# Substitutions in a helical minibinder against a Cytophagales sorting domain

The starting design was a 91-residue minibinder that laid its second and third helices against a secretion system C-terminal sorting domain-containing protein from Cytophagales. All the structures here, and every gain, loss or tie, were computed rather than measured.

Target sequence: MYNKLIILTFALFLSMTAMAQEVNTNVVSAETSFYNSSVDLNKNRIEIYPNPAVEYVVVQINNSTLENAEFELHSLIGNEIKIDAENLGNGRYKIPVKNYATGYYFVVVKDEATRFKKAFRFLKN

Starting binder: SAKDAIEAMIAKAEELLQRVIAAKNDGGPGPEARAERVDELLSQATLALIAVRRAVNRFGAENPEDPEKYQEFGRQILNIELRTAVVVNSL

Predicted starting complex, target first:
């Protein structure tokens, strides 16, 4: 029972991401005059900087519908790195990375309340 | 079964990696549109790999009597992760 729930949850997350991309493409094709997809995309605009990063990376969330943003940091080869993101205000969050090895990383931005999850790649120098 | 579910998750992560590779090599869109599609697919592949690692770790904790299957799943996931890293480093 619980294993099937885990698989359904995983499949739903993957399907939601893929469906969201496919739906946005289909909606844009069908509703070219309404800009609904671009308004939705602008509401969740997320930027990661600096890239490359040296001492920290900032996650900037603009015009957000996210209610409770949470962050994970993962190495390129899948190791989760425990982080404590500092809320700087105005949708900005600072993640210290000074002591991590040079290489690519992913920041996962997630919000369970809005079912949002997206990974962002950056290079740590 | 838990094993069947994990195998399906591994297959999905592999499928997503293949989609990243295909998008990277697609000469049809211009370079900016191609990069955007690659980034979106890479996000999906990365999230799938995170999810299956968590599922395999849970499987190992719940089934300590079957370390061989836990290790086999771990090797399959690592293979996909390493190939994903090669793709990322080639972007």
């Amino acid at each position: 029972m619980y294993n099937k729930l885990i698989i359904l949850t995983f499949a739903l997350f993957l399907s939601m991401t893929a469906m969201a991309q496919e739906v946005n493409t289909n909606v844009v094709s069908a509703e070219t005059s309404f800009y609904n997809s671009s308004v939705d995309l602008n509401k969740n605009r997320i930027e990661i900087y600096p890239n490359p990063a040296v001492e920290y990376v900032v996650v900037q969330i603009n015009n957000s519908t996210l209610e409770n943003a949470e962050f994970e940091l993962h190495s390129l080869i899948g190791n989760e790195i425990k982080i404590d993101a500092e809320n700087l205000g105005n949708g900005r969050y600072k993640i210290p990375v000074k002591n991590y090895a040079t290489g690519y990383y992913f920041v996962v931005v997630k919000d369970e309340a809005t079912r949002f999850k997206k990974a962002f790649r950056f290079l740590k120098n | 079964s838990a094993k069947d579910a994990i195998e399906a998750m591994i297959a999905k992560a592999e499928e997503l990696l293949q989609r990243v590779i295909a998008a990277k090599n697609d000469g049809g869109p211009g370079p900016e549109a191609r990069a955007e599609r690659v980034d979106e697919l890479l996000s999906q592949a990365t999230l799938a790999l995170i999810a299956v690692r968590r599922a395999v770790n849970r499987f190992g904790a719940e089934n300590p009597e079957d370390p061989e299957k836990y290790q086999e799943f771990g090797r399959q996931i690592l293979n996909i992760e390493l190939r994903t890293a090669v793709v990322v480093n080639s972007l």

Helix 2 lay across the target's strands, with L42, T46, L47 and I50 covering target residues F106, A119, V108, K117 and H74. Binder S43 and R53 hydrogen-bonded to the target backbone at A119 and G78. Salt bridges joined binder D39 to target R121, E40 to K118, and R54 to both E72 and E80. On helix 3, E81, A85, V88 and N89 met the target's loop residues L76 and I77 and its strand residue Y104.

Each round was compared with the parent sequence, the best design up to that point.

## Round 1: L82A/A85M

This pair on helix 3 was predicted to weaken binding greatly. Position 82 lost its faint contact with target I77, while M85 still met target L76, as alanine had. The binder shifted, bringing its R58 against target V23. Methionine may have been too bulky beside the loop, though its effect was not isolated.

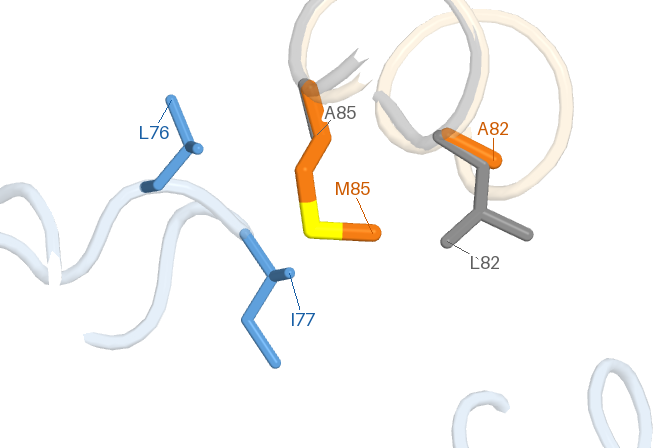
L82A/A85M near target L76 and I77, with old side chains gray, new ones orange and target residues blue. Here and below, any dashes link polar atoms that lie close in one sampled model; a bond that most other predictions lack is treated as absent in the text.

## Round 2: L42E/R58L

With L42E/R58L, the design ranked far lower and could not be placed reliably on the target. Both positions lie on helix 2, where L42 had rested against target F106 and R58 had no stable partner. Putting a carboxylate against an aromatic face was the likelier problem.

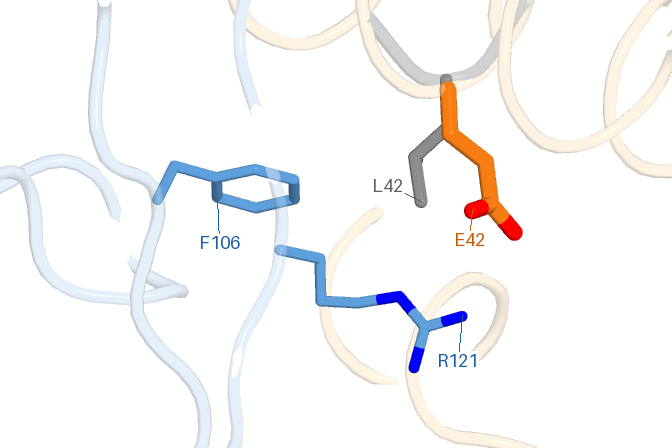
L42E overlaid on the parent's pose, with target F106 and R121.

## Round 3: K12E/R53Y

Predicted binding diminished sharply with K12E/R53Y, and the binder's placement became uncertain. K12, on helix 1, had been outside the interface, whereas R53 had hydrogen-bonded to the backbone of target G78. A rigid tyrosine probably could not reproduce the reach and geometry of arginine.

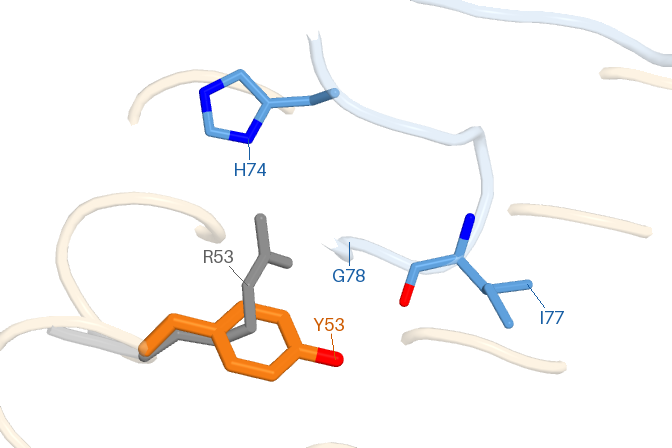
R53Y overlaid on the parent's pose, with target H74, I77 and G78.

## Round 4: A2P/E81N

A2P/E81N was predicted to strengthen binding and became the parent sequence. Position 2, at the start of helix 1, touched the target neither before nor after. N81 kept the glutamate's contact with target I77 in a shifted pose. Removing a charge beside that hydrophobic residue may have helped, but the contacts did not reveal which substitution mattered.

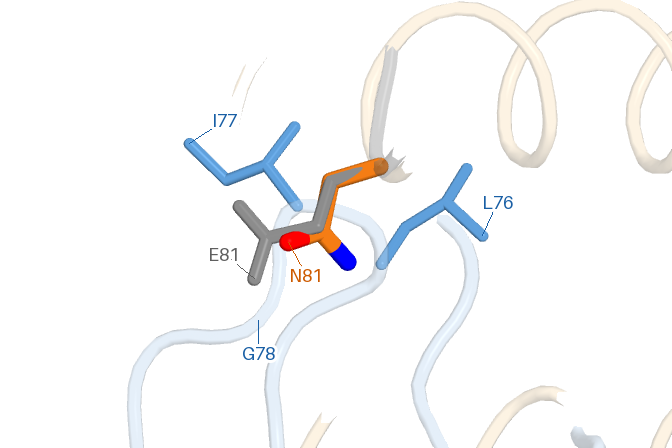
E81N beside target L76, I77 and G78.

## Round 5: E62I/V88A

The E62I/V88A variant ranked far below the new parent. Binder E62 had only grazed target F13, but V88 had touched L76, Y104 and R121, and alanine retained only R121. As the binder moved, its N81 and N89 gained hydrogen bonds and L82 met target L76, but the D39 salt bridge was lost, along with packing by S43 and N81. Valine's bulk probably helped seat helix 3.

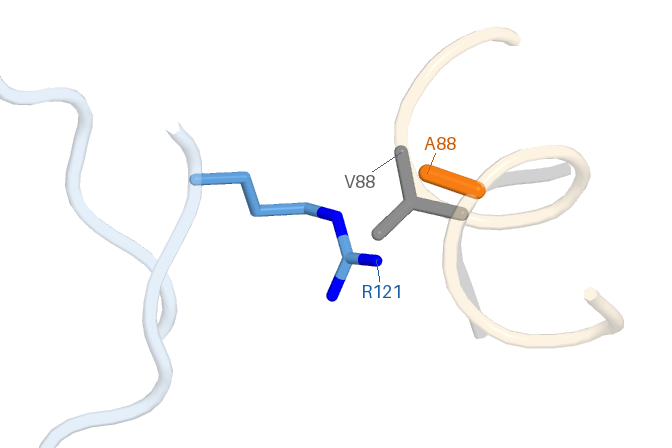
V88A with target R121.

## Round 6: R54N/N81M

A large drop in predicted binding followed R54N/N81M. Binder R54 had bridged target E72 and E80, whereas the short, neutral asparagine only brushed Q21. In the shifted pose, M81 met target F13 instead of I77. Losing both salt bridges looked costly, although helix 3 had changed partners too.

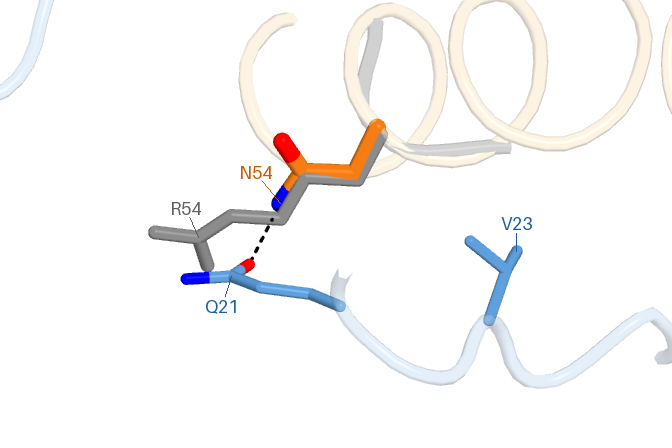
R54N near target Q21 and V23.

## Round 7: R19Q/R37K

R19Q/R37K ranked about level with the parent sequence and was not carried forward. Neither position 19 on helix 1 nor position 37 on helix 2 held a lasting target contact, before or after. The pose moved, but these mild surface substitutions apparently mattered little.

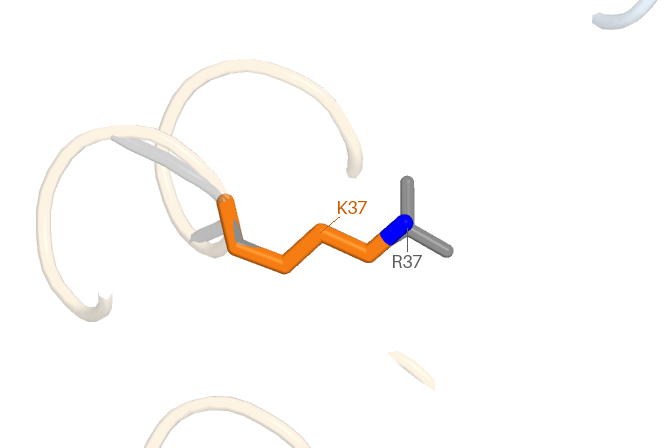
R37K, with no target residue close enough to be drawn.

## Round 8: R53D/A85G

This combination was predicted to diminish binding severely, and no dependable arrangement of the complex emerged. Binder R53 had lain against target G78 and hydrogen-bonded to its backbone, but a charged aspartate cannot donate such a bond. Glycine at 85 also removed the methyl group that had met target L76, and may have loosened helix 3.

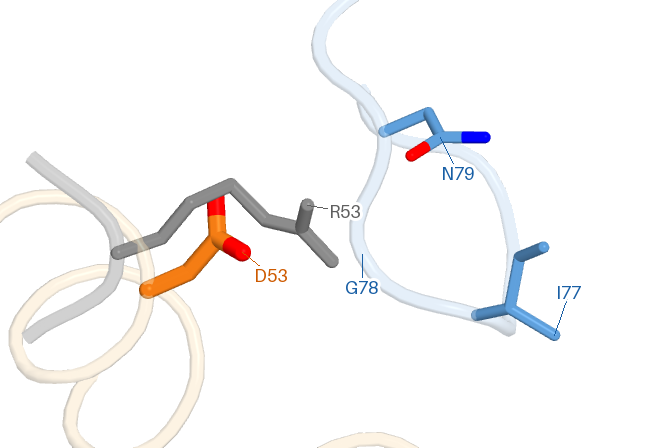
R53D beside target I77, G78 and N79.

## Round 9: P2A/A51F

Restoring alanine at position 2 together with A51F ranked lower. Position 2 remained clear of the target. On helix 2, A51 had had no stable partner, and phenylalanine reached target F13 as the pose shifted. Either the ring or the loss of proline could have been responsible, and the contacts did not settle it.

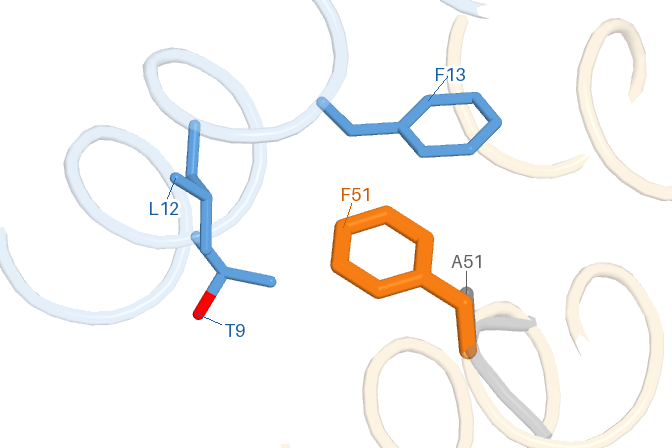
A51F with target T9, L12 and F13.

## Round 10: M9K/R54Y

M9K/R54Y was predicted to weaken binding substantially. Position 9, on helix 1, stayed out of contact. Y54 hydrogen-bonded to target E80 in a shifted pose, replacing arginine's salt bridges to E72 and E80. Together with R54N, this suggested that the acidic pair favored a positive charge over a neutral polar group.

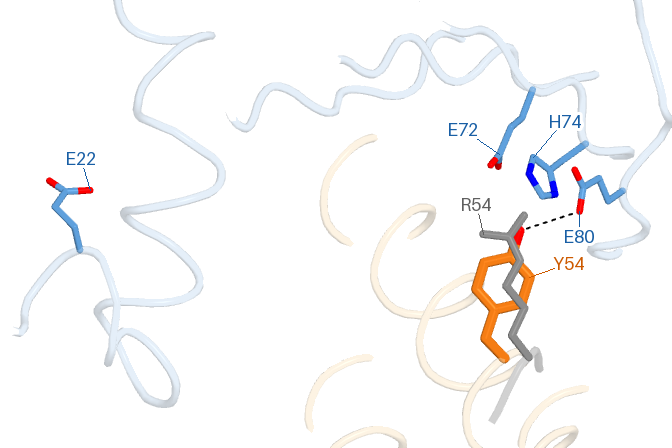
R54Y among target E22, E72, H74 and E80.

## Round 11: R37F/E40R

These two helix 2 substitutions ranked below the parent sequence. Position 37 still found no partner, and reversing the charge at 40 removed the salt bridge to target K118 as the binder shifted. Arginine presumably suited that lysine poorly.

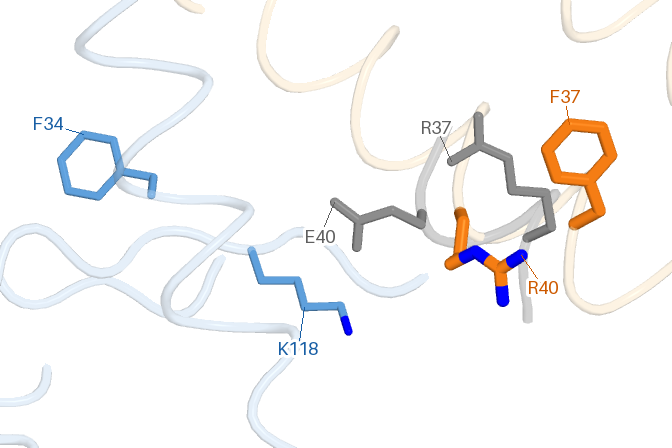
R37F/E40R near target F34 and K118.

## Round 12: P2L/R58I

Binding was predicted to diminish with P2L/R58I. Position 2 again made no contact. Binder R58 had skimmed target M19, and after a shift in pose I58 lay against N3 and I7. As in round 9, new contacts near the target's N-terminus came without a net benefit, though both variants also lacked P2.

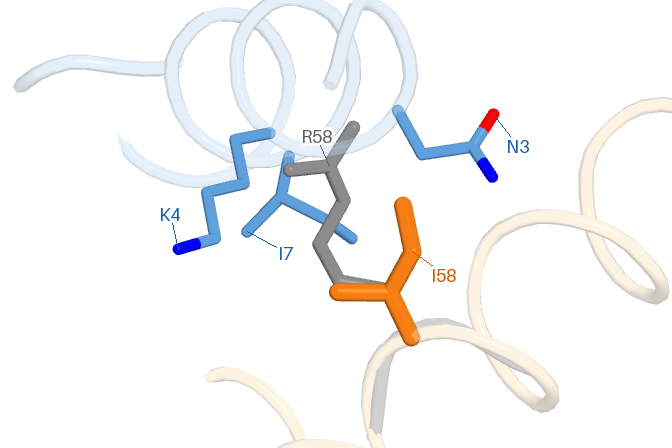
R58I near target N3, K4 and I7.

## Round 13: T46S/R58H

T46S/R58H also ranked lower. In the middle of helix 2, T46 had touched target F106 and A119, while serine, a methyl group smaller, reached only F106. The pose shifted, and position 58 lost its marginal contact with target M19. Thinner packing at 46 was the more plausible cause.

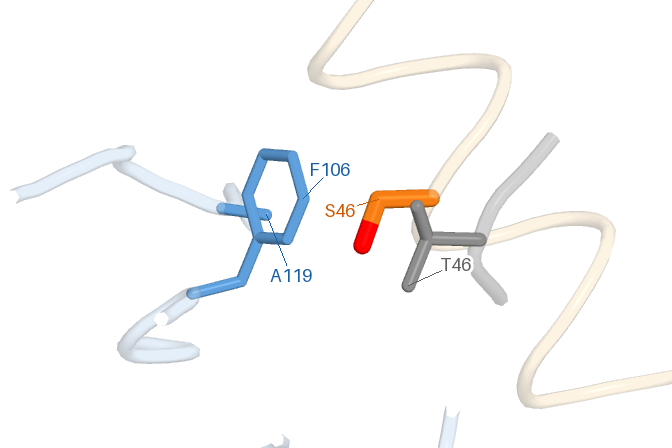
T46S with target F106 and A119.

## Round 14: Q44I/R53N

The prediction for Q44I/R53N was much weaker binding, in a different pose altogether. Position 44 on helix 2, previously unengaged, now met target N26, V27 and A30. N53 still touched target G78, but its backbone hydrogen bond went to L76. The shorter side chain, the new hydrophobic patch or both may have drawn the binder out of its earlier position.

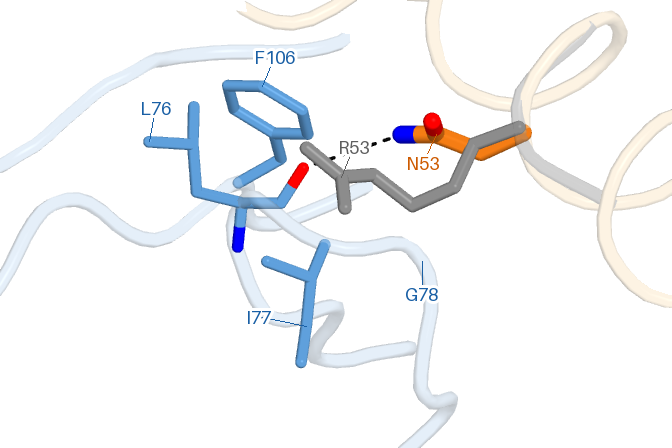
R53N with target L76, I77, G78 and F106.

## Round 15: I6F/L47R

I6F/L47R ranked far lower and left the binding mode unresolved. I6, on helix 1, had not engaged the target, while L47 had nestled among target V108, K117 and A119. Arginine would bring a long, positive side chain into a largely nonpolar site beside a lysine, a likely mismatch.

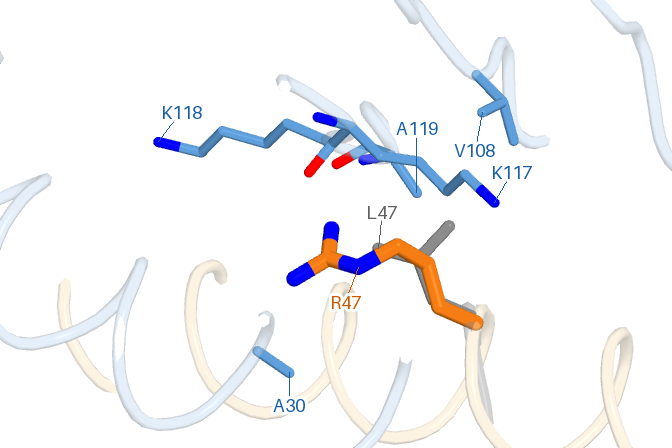
L47R overlaid on the parent's pose, with target A30, V108, K117, K118 and A119.

## Round 16: E62M/N81A

This pair was predicted to weaken binding. Binder position 62 lost its glancing contact with target F13, and A81 still touched I77 in a shifted pose. The contacts explained little, but alanine was just as uncharged as asparagine, so neutrality at 81 did not guarantee a good outcome.

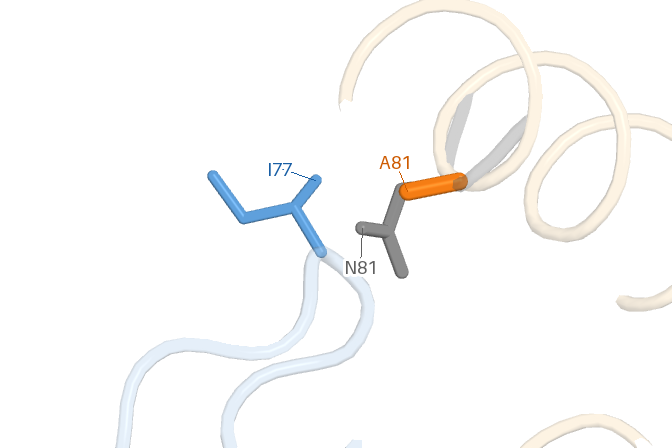
N81A beside target I77.

## Round 17: P2I/L47F

With P2I/L47F, predicted binding diminished steeply and the binder had no convincing placement. P2 had been off the interface. Phenylalanine kept position 47 hydrophobic, but its broad ring may not have fitted where leucine had sat among target V108, K117 and A119.

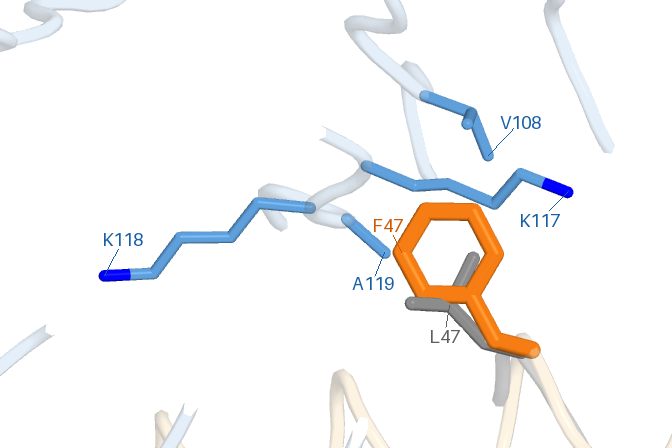
L47F overlaid on the parent's pose, with target V108, K117, K118 and A119.

## Round 18: T46I/N89R

T46I/N89R was predicted to boost binding and became the parent sequence, keeping A2P/E81N. The pose shifted, and I46 retained threonine's contacts with target F106 and A119 while replacing a hydroxyl with nonpolar bulk. That fitted the opposite result with serine. At the end of helix 3, R89 kept asparagine's contact with target Y104 and added L76, probably through its longer reach. Either or both could have supplied the gain.

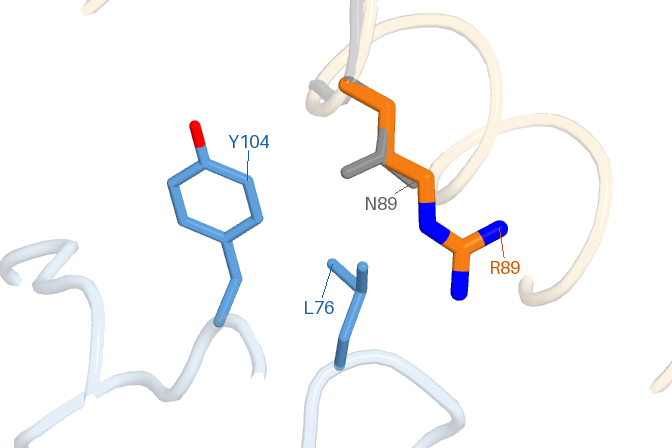
N89R with target L76 and Y104.

## Round 19: E36R/L47Y

E36R/L47Y ranked far below this parent. On helix 2, E36 had lain against target K43 and formed a salt bridge with it, and arginine lost both interactions. L47 had touched target V108, K117, K118 and A119, but after the binder shifted tyrosine kept only K117. Charge reversal and an oversized ring may both have contributed.

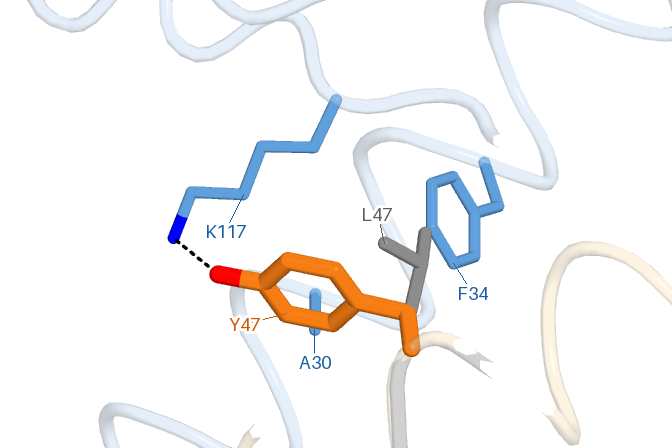
L47Y near target A30, F34 and K117.

## The resulting design

The best design came from round 18 and carried A2P/T46I/E81N/N89R. It ranked far higher than the start, and its interface was predicted with confidence.

Final binder: SPKDAIEAMIAKAEELLQRVIAAKNDGGPGPEARAERVDELLSQAILALIAVRRAVNRFGAENPEDPEKYQEFGRQILNINLRTAVVVRSL

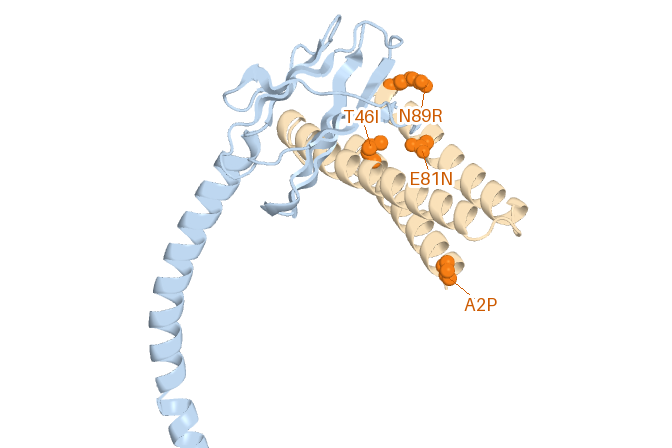
The final complex, with the target pale blue, the binder pale orange and side chains that differ from the start as orange spheres.

## What the predictions favor

Because the substitutions came in pairs, each positional preference is an inference. At the center, the predictions favored aliphatic side chains on helix 2: binder L42 and I46 over target F106, and L47 among V108, K117 and A119. I50, against target H74, was never varied. Leucine appeared to suit position 47 closely, since variants with arginine, phenylalanine or tyrosine all ranked far lower.

Around that center, the favored design matched the target's charges, with binder E36, D39 and E40 facing K43, R121 and K118, and binder R54 facing E72 and E80. Binder S43 and R53 held the target backbone at A119 and G78, and every variant that replaced R53 ranked far lower.

On helix 3, the preferred set was N81 beside target I77, a small alanine at 85 against L76, and V88 and R89 over L76 and Y104.

The predictions argued against burying charge in the center, reversing or removing the flanking charges, and shrinking positions 46 or 88. New contacts with the target's N-terminal stretch appeared in several lower-ranking variants and were no substitute for the main interface.